Our starting design is a 94-residue minibinder, and its target is an antitoxin Xre/MbcA/ParS-like toxin-binding domain-containing protein from Lysobacter ruishenii, possibly just one domain of it.

Target sequence: MDGADGTASEVAPGEVLAKAVGRAAAWLGLSDQELLQALELQAPSGELEAGSTAWHSALSLIHLAYRLEHLAGDQHGAQQWLRGSNVGLGRPPIERLVEPGGASALLDYTHTFYR

Starting design: SSKLHKLADKFFNKLMKILKEFKKSGDASKAIAKLAKLYNEFDDDIDKAIDDDDDDDDDDDDDLAFAFPLWFSFTLLIVELLDYLLKLEKKKKQ

Predicted starting complex, target first:
């Protein structure tokens, strides 16, 4: 096995995911603190460890952003959905998002909502 | 067709090539490296497409409205593939 050739294996997967989730979070209008809470991280990271809770939450958050873009039709609609009252959840979705497992839970909720 | 259609074709063709090579070789580490590099190229190209529209005399605002759906679709596909291949690689090393 020689996965490292000693030179630029220039982009780590954890850096890709950190960048991707950062852009998804910005598109959704999350503050830095809200993103940290959603990823269950104590501090910003430029690289997420594969298999970690943060990695799993990042995948779910990117997927959630994708679903909201489709369901709401645009960025403003997606951001409104996150912060507005939600009868099915009983509270604004952003409050669930920042709790443990929140991105995954909201993703599952959108599947129910779209039935 | 539009600039975004050409961009989508370009990156999905490159993605299919990486997956075909992986299917032949079984080399998850090489596929992971190529996917990560491809994503950075894609992310940069989307950023350039968004920025270039502001100073052009063409009126393709509708094309830019589709940049984020394309970004989301490709991003999600790449990160899910990275997740899958990394799990495969870890099982080999345990």

The binder lays its second and third helices against a mostly helical surface. From helix 2, D43 and D47 form salt bridges with a basic patch on the target, K19 and R23. Helix 3 offers a largely hydrophobic stripe, including W71, F72, L76, V79 and L86, that runs from the target's W27 and Y66 to its P13 and W55.

Every structure and outcome here is a model's prediction, untested by experiment. We compare each mutant with the reference, the best design so far, and all edits are to the binder.

## Mutant 1: K93→W

We begin with K93→W, at the end of helix 3, where the lysine has no lasting contact with the target. The predicted effect on binding is neutral. Tryptophan finds no partner either, so its large ring probably has nothing to bury against. Elsewhere, the binder's Y39 loses the target's A20, at no apparent cost.

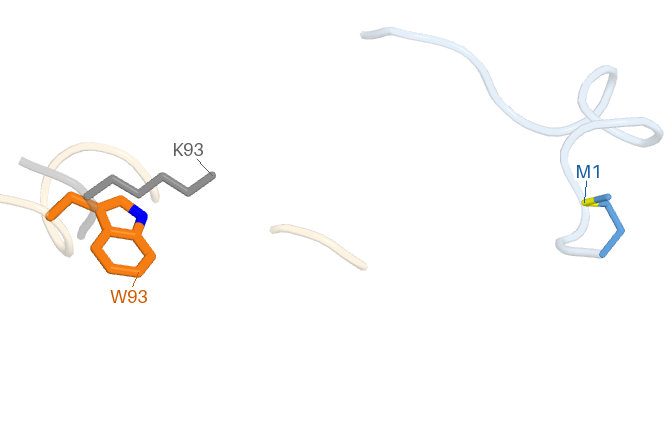
K93→W near the target's M1, with the old side chain gray, the new one orange and target residues blue. Throughout, dashed lines are the polar contacts of just the one model drawn; the text follows the consensus of the predictions, so the two can differ.

## Mutant 2: K93→V

At the same unengaged lysine, we try K93→V. Modelling suggests unchanged binding. Valine also stays clear of the target, so this position seems to lie outside the interface.

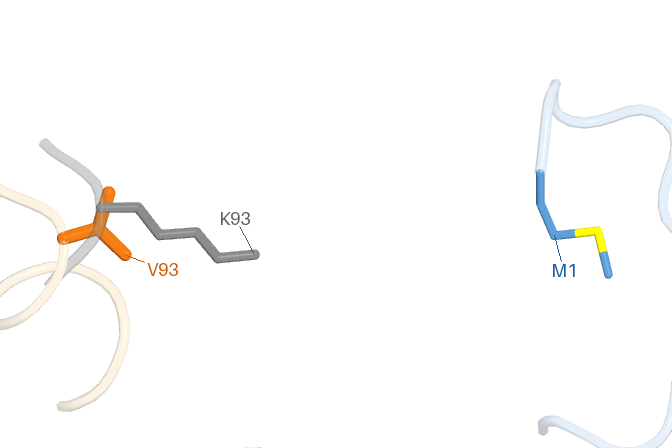
K93→V, shown with the target's M1.

## Mutant 3: F72→Y and V79→S

F72→Y alters a ring resting on the target's W27, A65, Y66 and E69, while V79→S replaces a valine against its L17 and L59. With these edits, the complex is predicted to form far less readily. Tyrosine loses E69, serine only grazes its neighbors, and the binder's W71 leaves the target's A20. Both edits bring a hydroxyl into largely nonpolar surroundings, and either could be responsible.

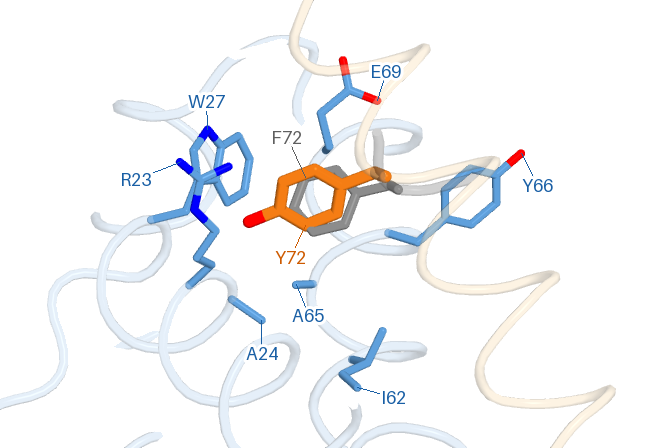
F72→Y among the target's W27, A65, Y66 and E69.

## Mutant 4: L76→G and D83→E

Next come L76→G and D83→E. The leucine lies against the target's H63 and Y66; the aspartate hydrogen-bonds to its W55 and touches L59. The thing to know is that the pair greatly weakens the modelled interaction. Glycine gives up the packing and is a poor helix former, while the longer glutamate keeps L59 but misses the hydrogen bond. We cannot divide the cost between them.

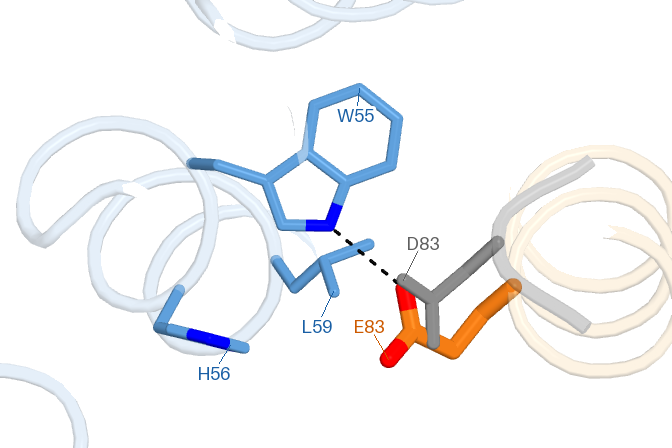
D83→E beside the target's W55, H56 and L59.

## Mutant 5: D83→H

Now D83→H changes that partner of the target's W55 and L59 on its own. The mutant is predicted to rank alongside the reference. Histidine keeps the hydrogen bond and the L59 contact, and also leans on W55. So a negative charge appears dispensable here.

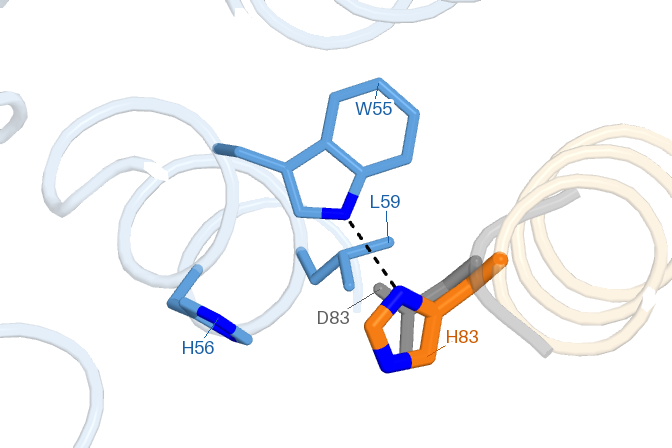
D83→H with the target's W55, H56 and L59.

## Mutant 6: D43→Y and K90→L

D43→Y replaces the aspartate paired with the target's K19 and R23, and K90→L changes a helix 3 lysine that is off the interface. The computed effect on binding is neutral. Leucine makes no steady contact, while tyrosine lies along both basic side chains. That packing may compensate for the lost salt bridges.

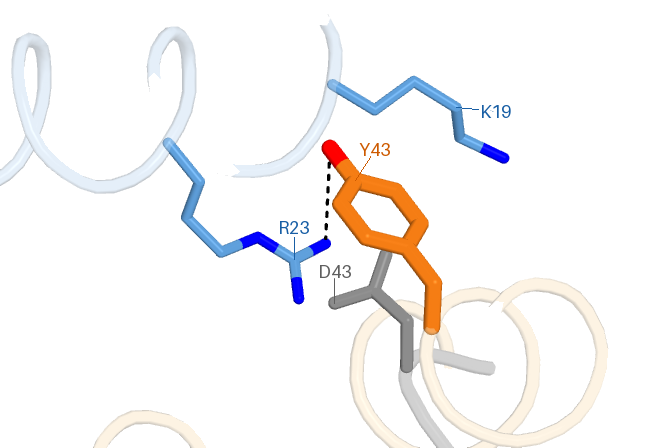
D43→Y next to the target's K19 and R23.

## Mutant 7: L76→F and D83→R

With L76→F and D83→R, we enlarge the residues that meet the target's H63 and Y66, and its W55 and L59, respectively. The prediction is for much poorer binding. Phenylalanine keeps only H63, arginine only L59, and the binder's F72 loses the target's E69. Either side chain may be too big for its place, and the W55 hydrogen bond is again missing.

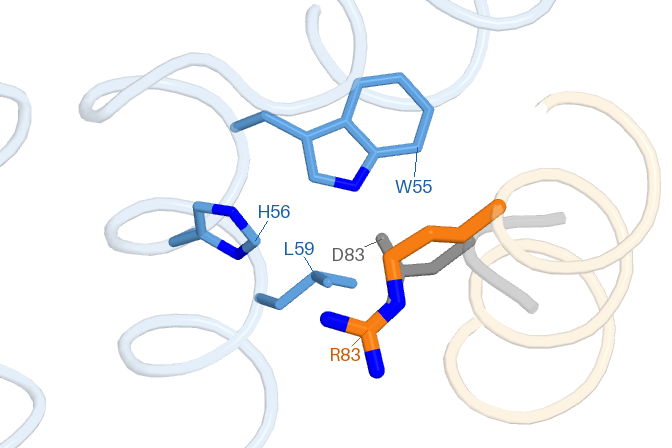
D83→R near the target's W55, H56 and L59.

## Mutant 8: D43→Y and L86→F

Here D43→Y, at the target's basic patch, comes with L86→F, whose leucine sits on the target's P13 and W55. This complex is expected to form less readily. Tyrosine packs as before and adds a hydrogen bond to R23, but phenylalanine trades both its partners for the target's A50. Since mutant 6 tolerates the tyrosine, L86→F is the likelier cause.

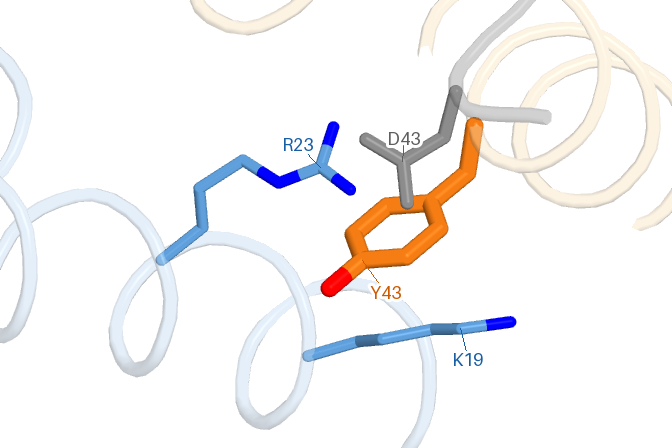
D43→Y alongside the target's K19 and R23.

## Mutant 9: F68→L and F72→L

F68→L and F72→L remove two rings that share the target's W27, with F72 also reaching A65, Y66 and E69. In the model, this leaves the interaction about as strong. L68 only brushes W27 and L72 loses Y66. Meanwhile the binder's W71 swaps A20 for W27, V79 gains I62, and D43 settles against R23. This repacking may offset the losses, so neither ring looks essential.

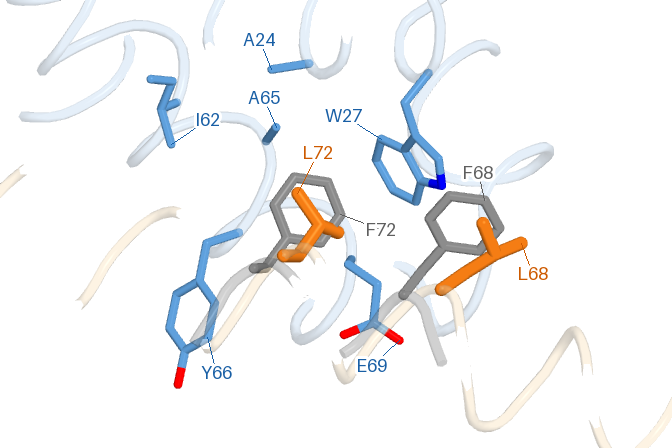
F68→L and F72→L around the target's W27, A65, Y66 and E69.

## Mutant 10: D43→K

D43→K reverses the charge facing the target's K19 and R23. The mutant is predicted to rank below the reference. The salt bridges disappear, and lysine puts a positive charge close to R23. Given that uncharged tyrosine can be tolerated, repulsion and lost packing probably matter more than the missing acid.

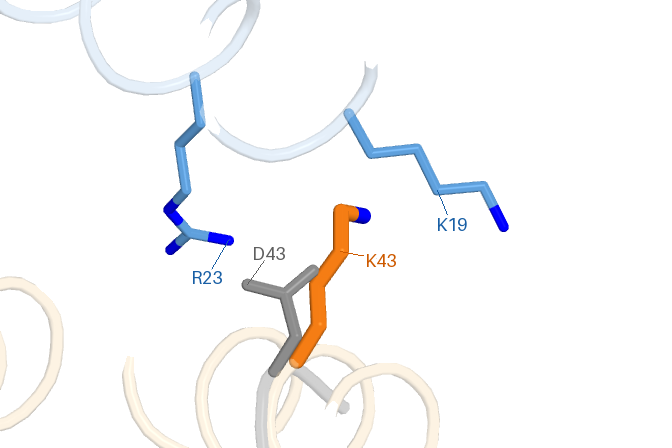
D43→K facing the target's K19 and R23.

## Mutant 11: K37→R and E80→A

K37→R changes a helix 2 residue with no steady partner, and E80→A trims one that just skims the target's L59. The predicted effect is neutral. Arginine only grazes the target's E10 and V11, and alanine is out of contact. Both positions seem peripheral.

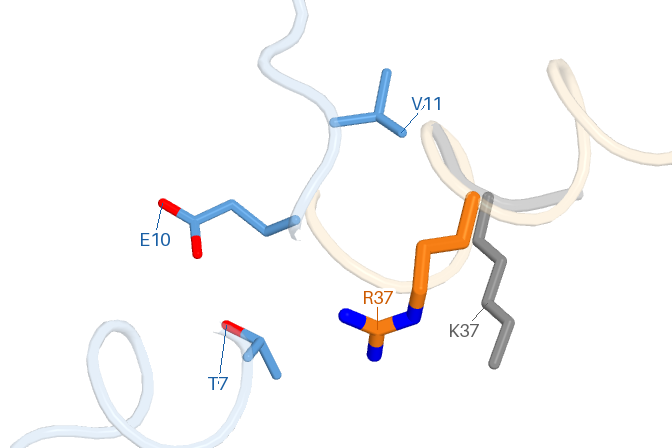
K37→R near the target's T7, E10 and V11.

## Mutant 12: A36→R and F72→Y

A36→R replaces a small side chain against the target's V11, while F72→Y revisits the ring beside its W27, A65, Y66 and E69. Modelling suggests far poorer binding. The binder shifts: arginine finds no partner, and tyrosine now meets I62, H63 and Y66. The binder's Y39 loses A20, L76 loses Y66, and D83 drops its hydrogen bond to W55. Tyrosine at 72 has now accompanied a large predicted loss twice, though never alone, and arginine may simply not fit at 36.

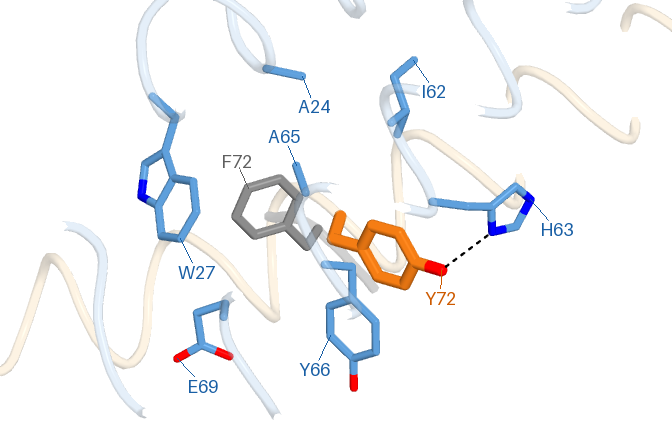
F72→Y with the target's W27, I62, H63, Y66 and E69.

## Mutant 13: D43→P and V79→L

Now we combine D43→P, opposite the target's K19 and R23, with V79→L, against its L17 and L59. The complex is predicted to form much less readily. Proline touches both basic residues but forms no salt bridge, and may distort helix 2. Leucine keeps only L17, while the binder's W71 loses A20 and D83 loses L59. A strained helix, crowding at 79, or both could explain this.

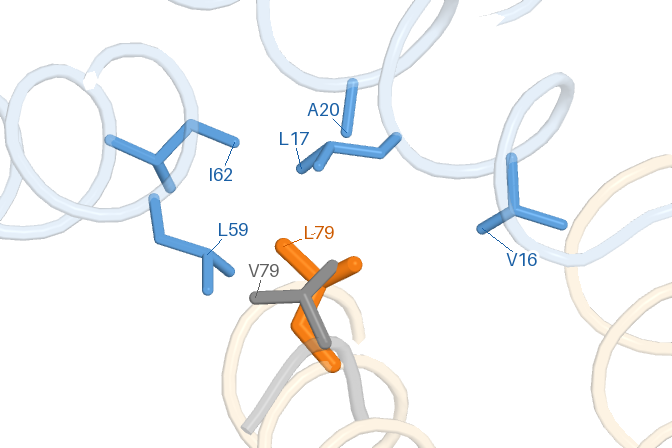
V79→L among the target's L17, A20, L59 and I62.

## Mutant 14: I46→Q and L76→I

I46→Q changes a helix 2 residue at the fringe of the target's R23, and L76→I reshapes the one on its H63 and Y66. The pair leaves the modelled interaction essentially alone. Glutamine stays marginal, while isoleucine keeps both partners and adds I62, suggesting that a similar-sized aliphatic residue suits position 76. The binder's D43 loses its contact and salt bridge with K19, without evident penalty.

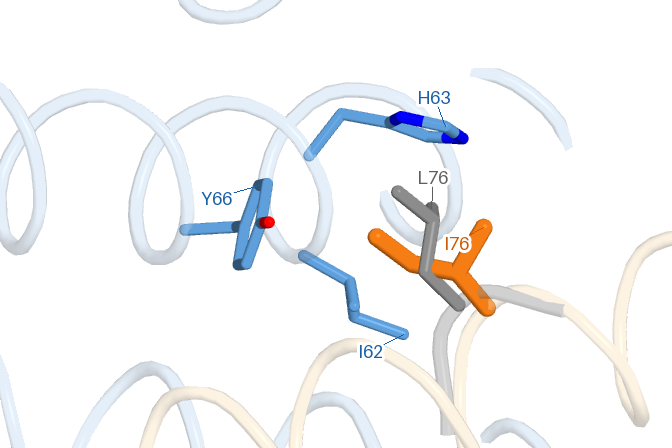
L76→I against the target's I62, H63 and Y66.

## Mutant 15: F68→I

F68→I changes just the ring that rests on the target's W27. This mutant is predicted to rank above the reference. Isoleucine keeps W27 and also reaches the target's E69, so its compact shape may fit this edge of the site better. We carry F68→I forward in a new reference.

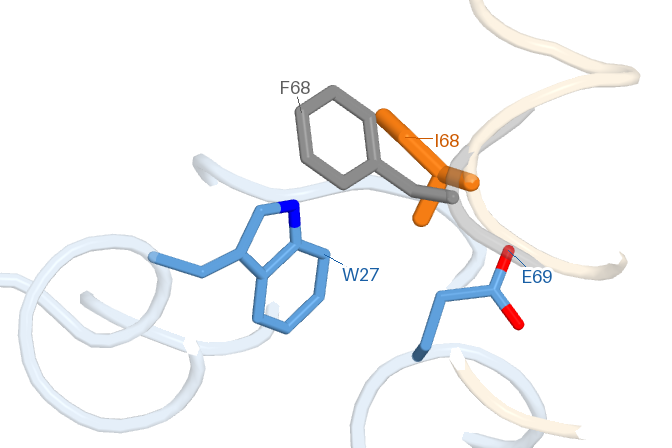
F68→I beside the target's W27 and E69.

## Mutant 16: D83→M

D83→M replaces the aspartate that, in this reference, touches the target's W55 and L59 and hydrogen-bonds to W55. The predicted effect is strongly detrimental. Methionine keeps the packing but loses the hydrogen bond, and a new one from the binder's E80 to the target's H63 does not make up for it. We can infer that the W55 bond matters: histidine preserves it, whereas glutamate, arginine and methionine lose it in mutants that fare badly.

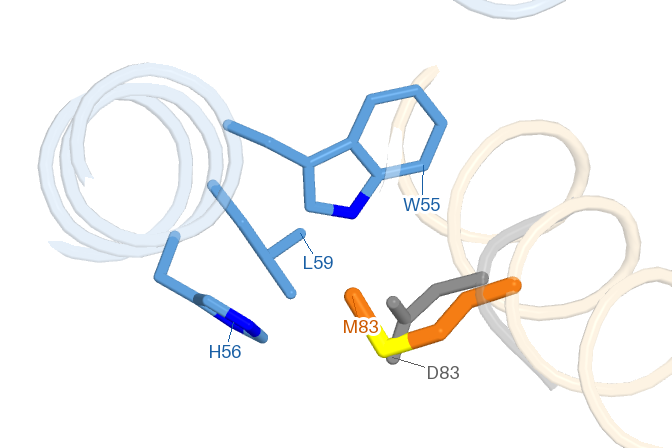
D83→M next to the target's W55, H56 and L59.

## Mutant 17: Y39→W and P69→R

Y39→W enlarges a helix 2 ring on the target's V16 and A20. P69→R replaces a helix 3 proline that now only grazes the target's E69. Modelling suggests better binding. Tryptophan adds K19 to its partners, while arginine lies against E69 and H70, forming a salt bridge with the first and a hydrogen bond with the second. The binder's F72 gains A24 and V79 gains I62, though I68 loses E69. Broader packing and complementary charge could both contribute, and both edits join the reference.

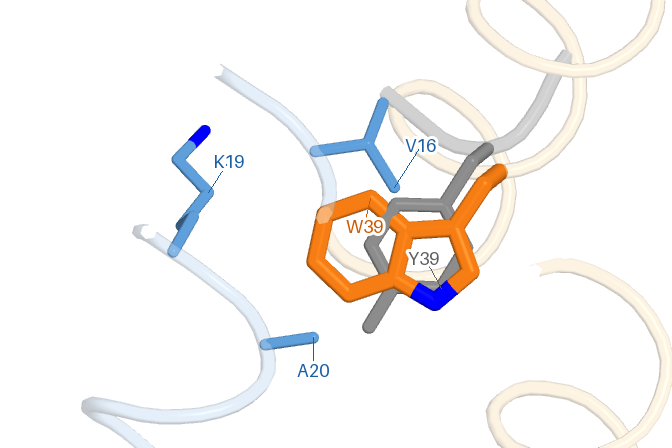
Y39→W against the target's V16, K19 and A20.

## Mutant 18: K37→E and I68→V

K37→E reverses a charge with no steady partner, and I68→V shortens the side chain on the target's W27. The complex is expected to form about as readily. Glutamate only skims the target's E10, and valine still reaches W27, so isoleucine's extra carbon seems unnecessary here.

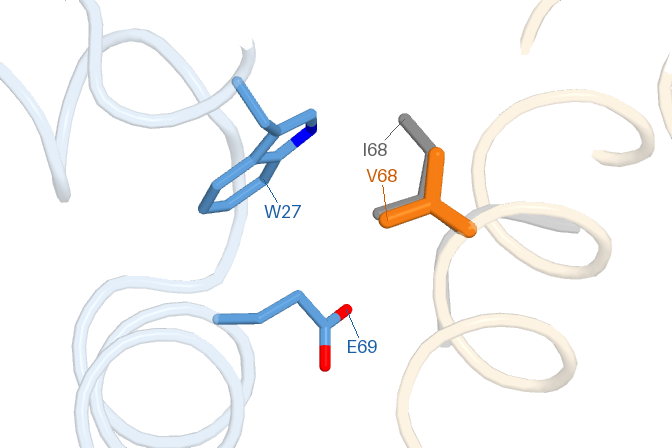
I68→V with the target's W27 and E69.

## Mutant 19: I68→D

I68→D puts an acid in place of the isoleucine on the target's W27. The predicted interaction is about unchanged. Aspartate stays against W27 and hydrogen-bonds to it, perhaps compensating for lost hydrophobic surface, while the binder's D43 stops packing against R23. Contacts alone do not fully explain why this position is now so permissive.

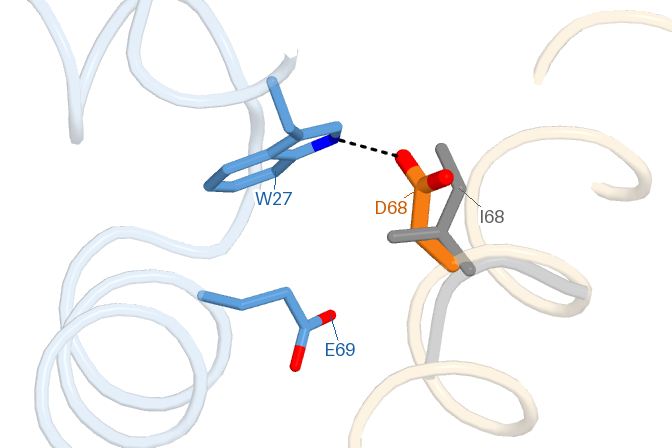
I68→D near the target's W27 and E69.

## What this target wants

The best design overall is mutant 17, carrying Y39→W, F68→I and P69→R. It is predicted to bind better than the start, with a confidently modelled interface.

Final design: SSKLHKLADKFFNKLMKILKEFKKSGDASKAIAKLAKLWNEFDDDIDKAIDDDDDDDDDDDDDLAFAIRLWFSFTLLIVELLDYLLKLEKKKKQ

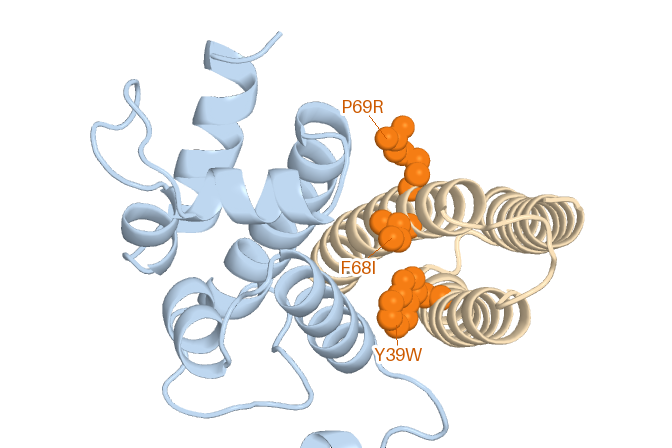
The final complex, with the target pale blue, the binder pale orange and side chains that differ from the start as orange spheres.

The predictions favor a closely fitted hydrophobic stripe on the binder's helix 3: phenylalanine or leucine at 72, leucine or isoleucine at 76, valine at 79 and leucine at 86. The binder's I32, N40, D47, W71 and L82 also carry the interface, but are never varied. Position 83 needs a hydrogen bond to the target's W55, which aspartate or histidine supplies.

Around that core, the predictions favor isoleucine over phenylalanine at 68, with valine or aspartate comparable in the final design. They also favor tryptophan at 39 together with arginine at 69, facing the target's E69 and H70. Position 43 accepts aspartate or tyrosine, while 37, 90 and 93 seem to matter little.

The clearest things to avoid are a positive charge at 43 and losing the hydrogen bond at 83. On the weaker evidence of paired edits, the predictions also discourage hydroxyls at 72 and 79, glycine at 76, proline at 43, and extra bulk at 36, 76, 79 and 86.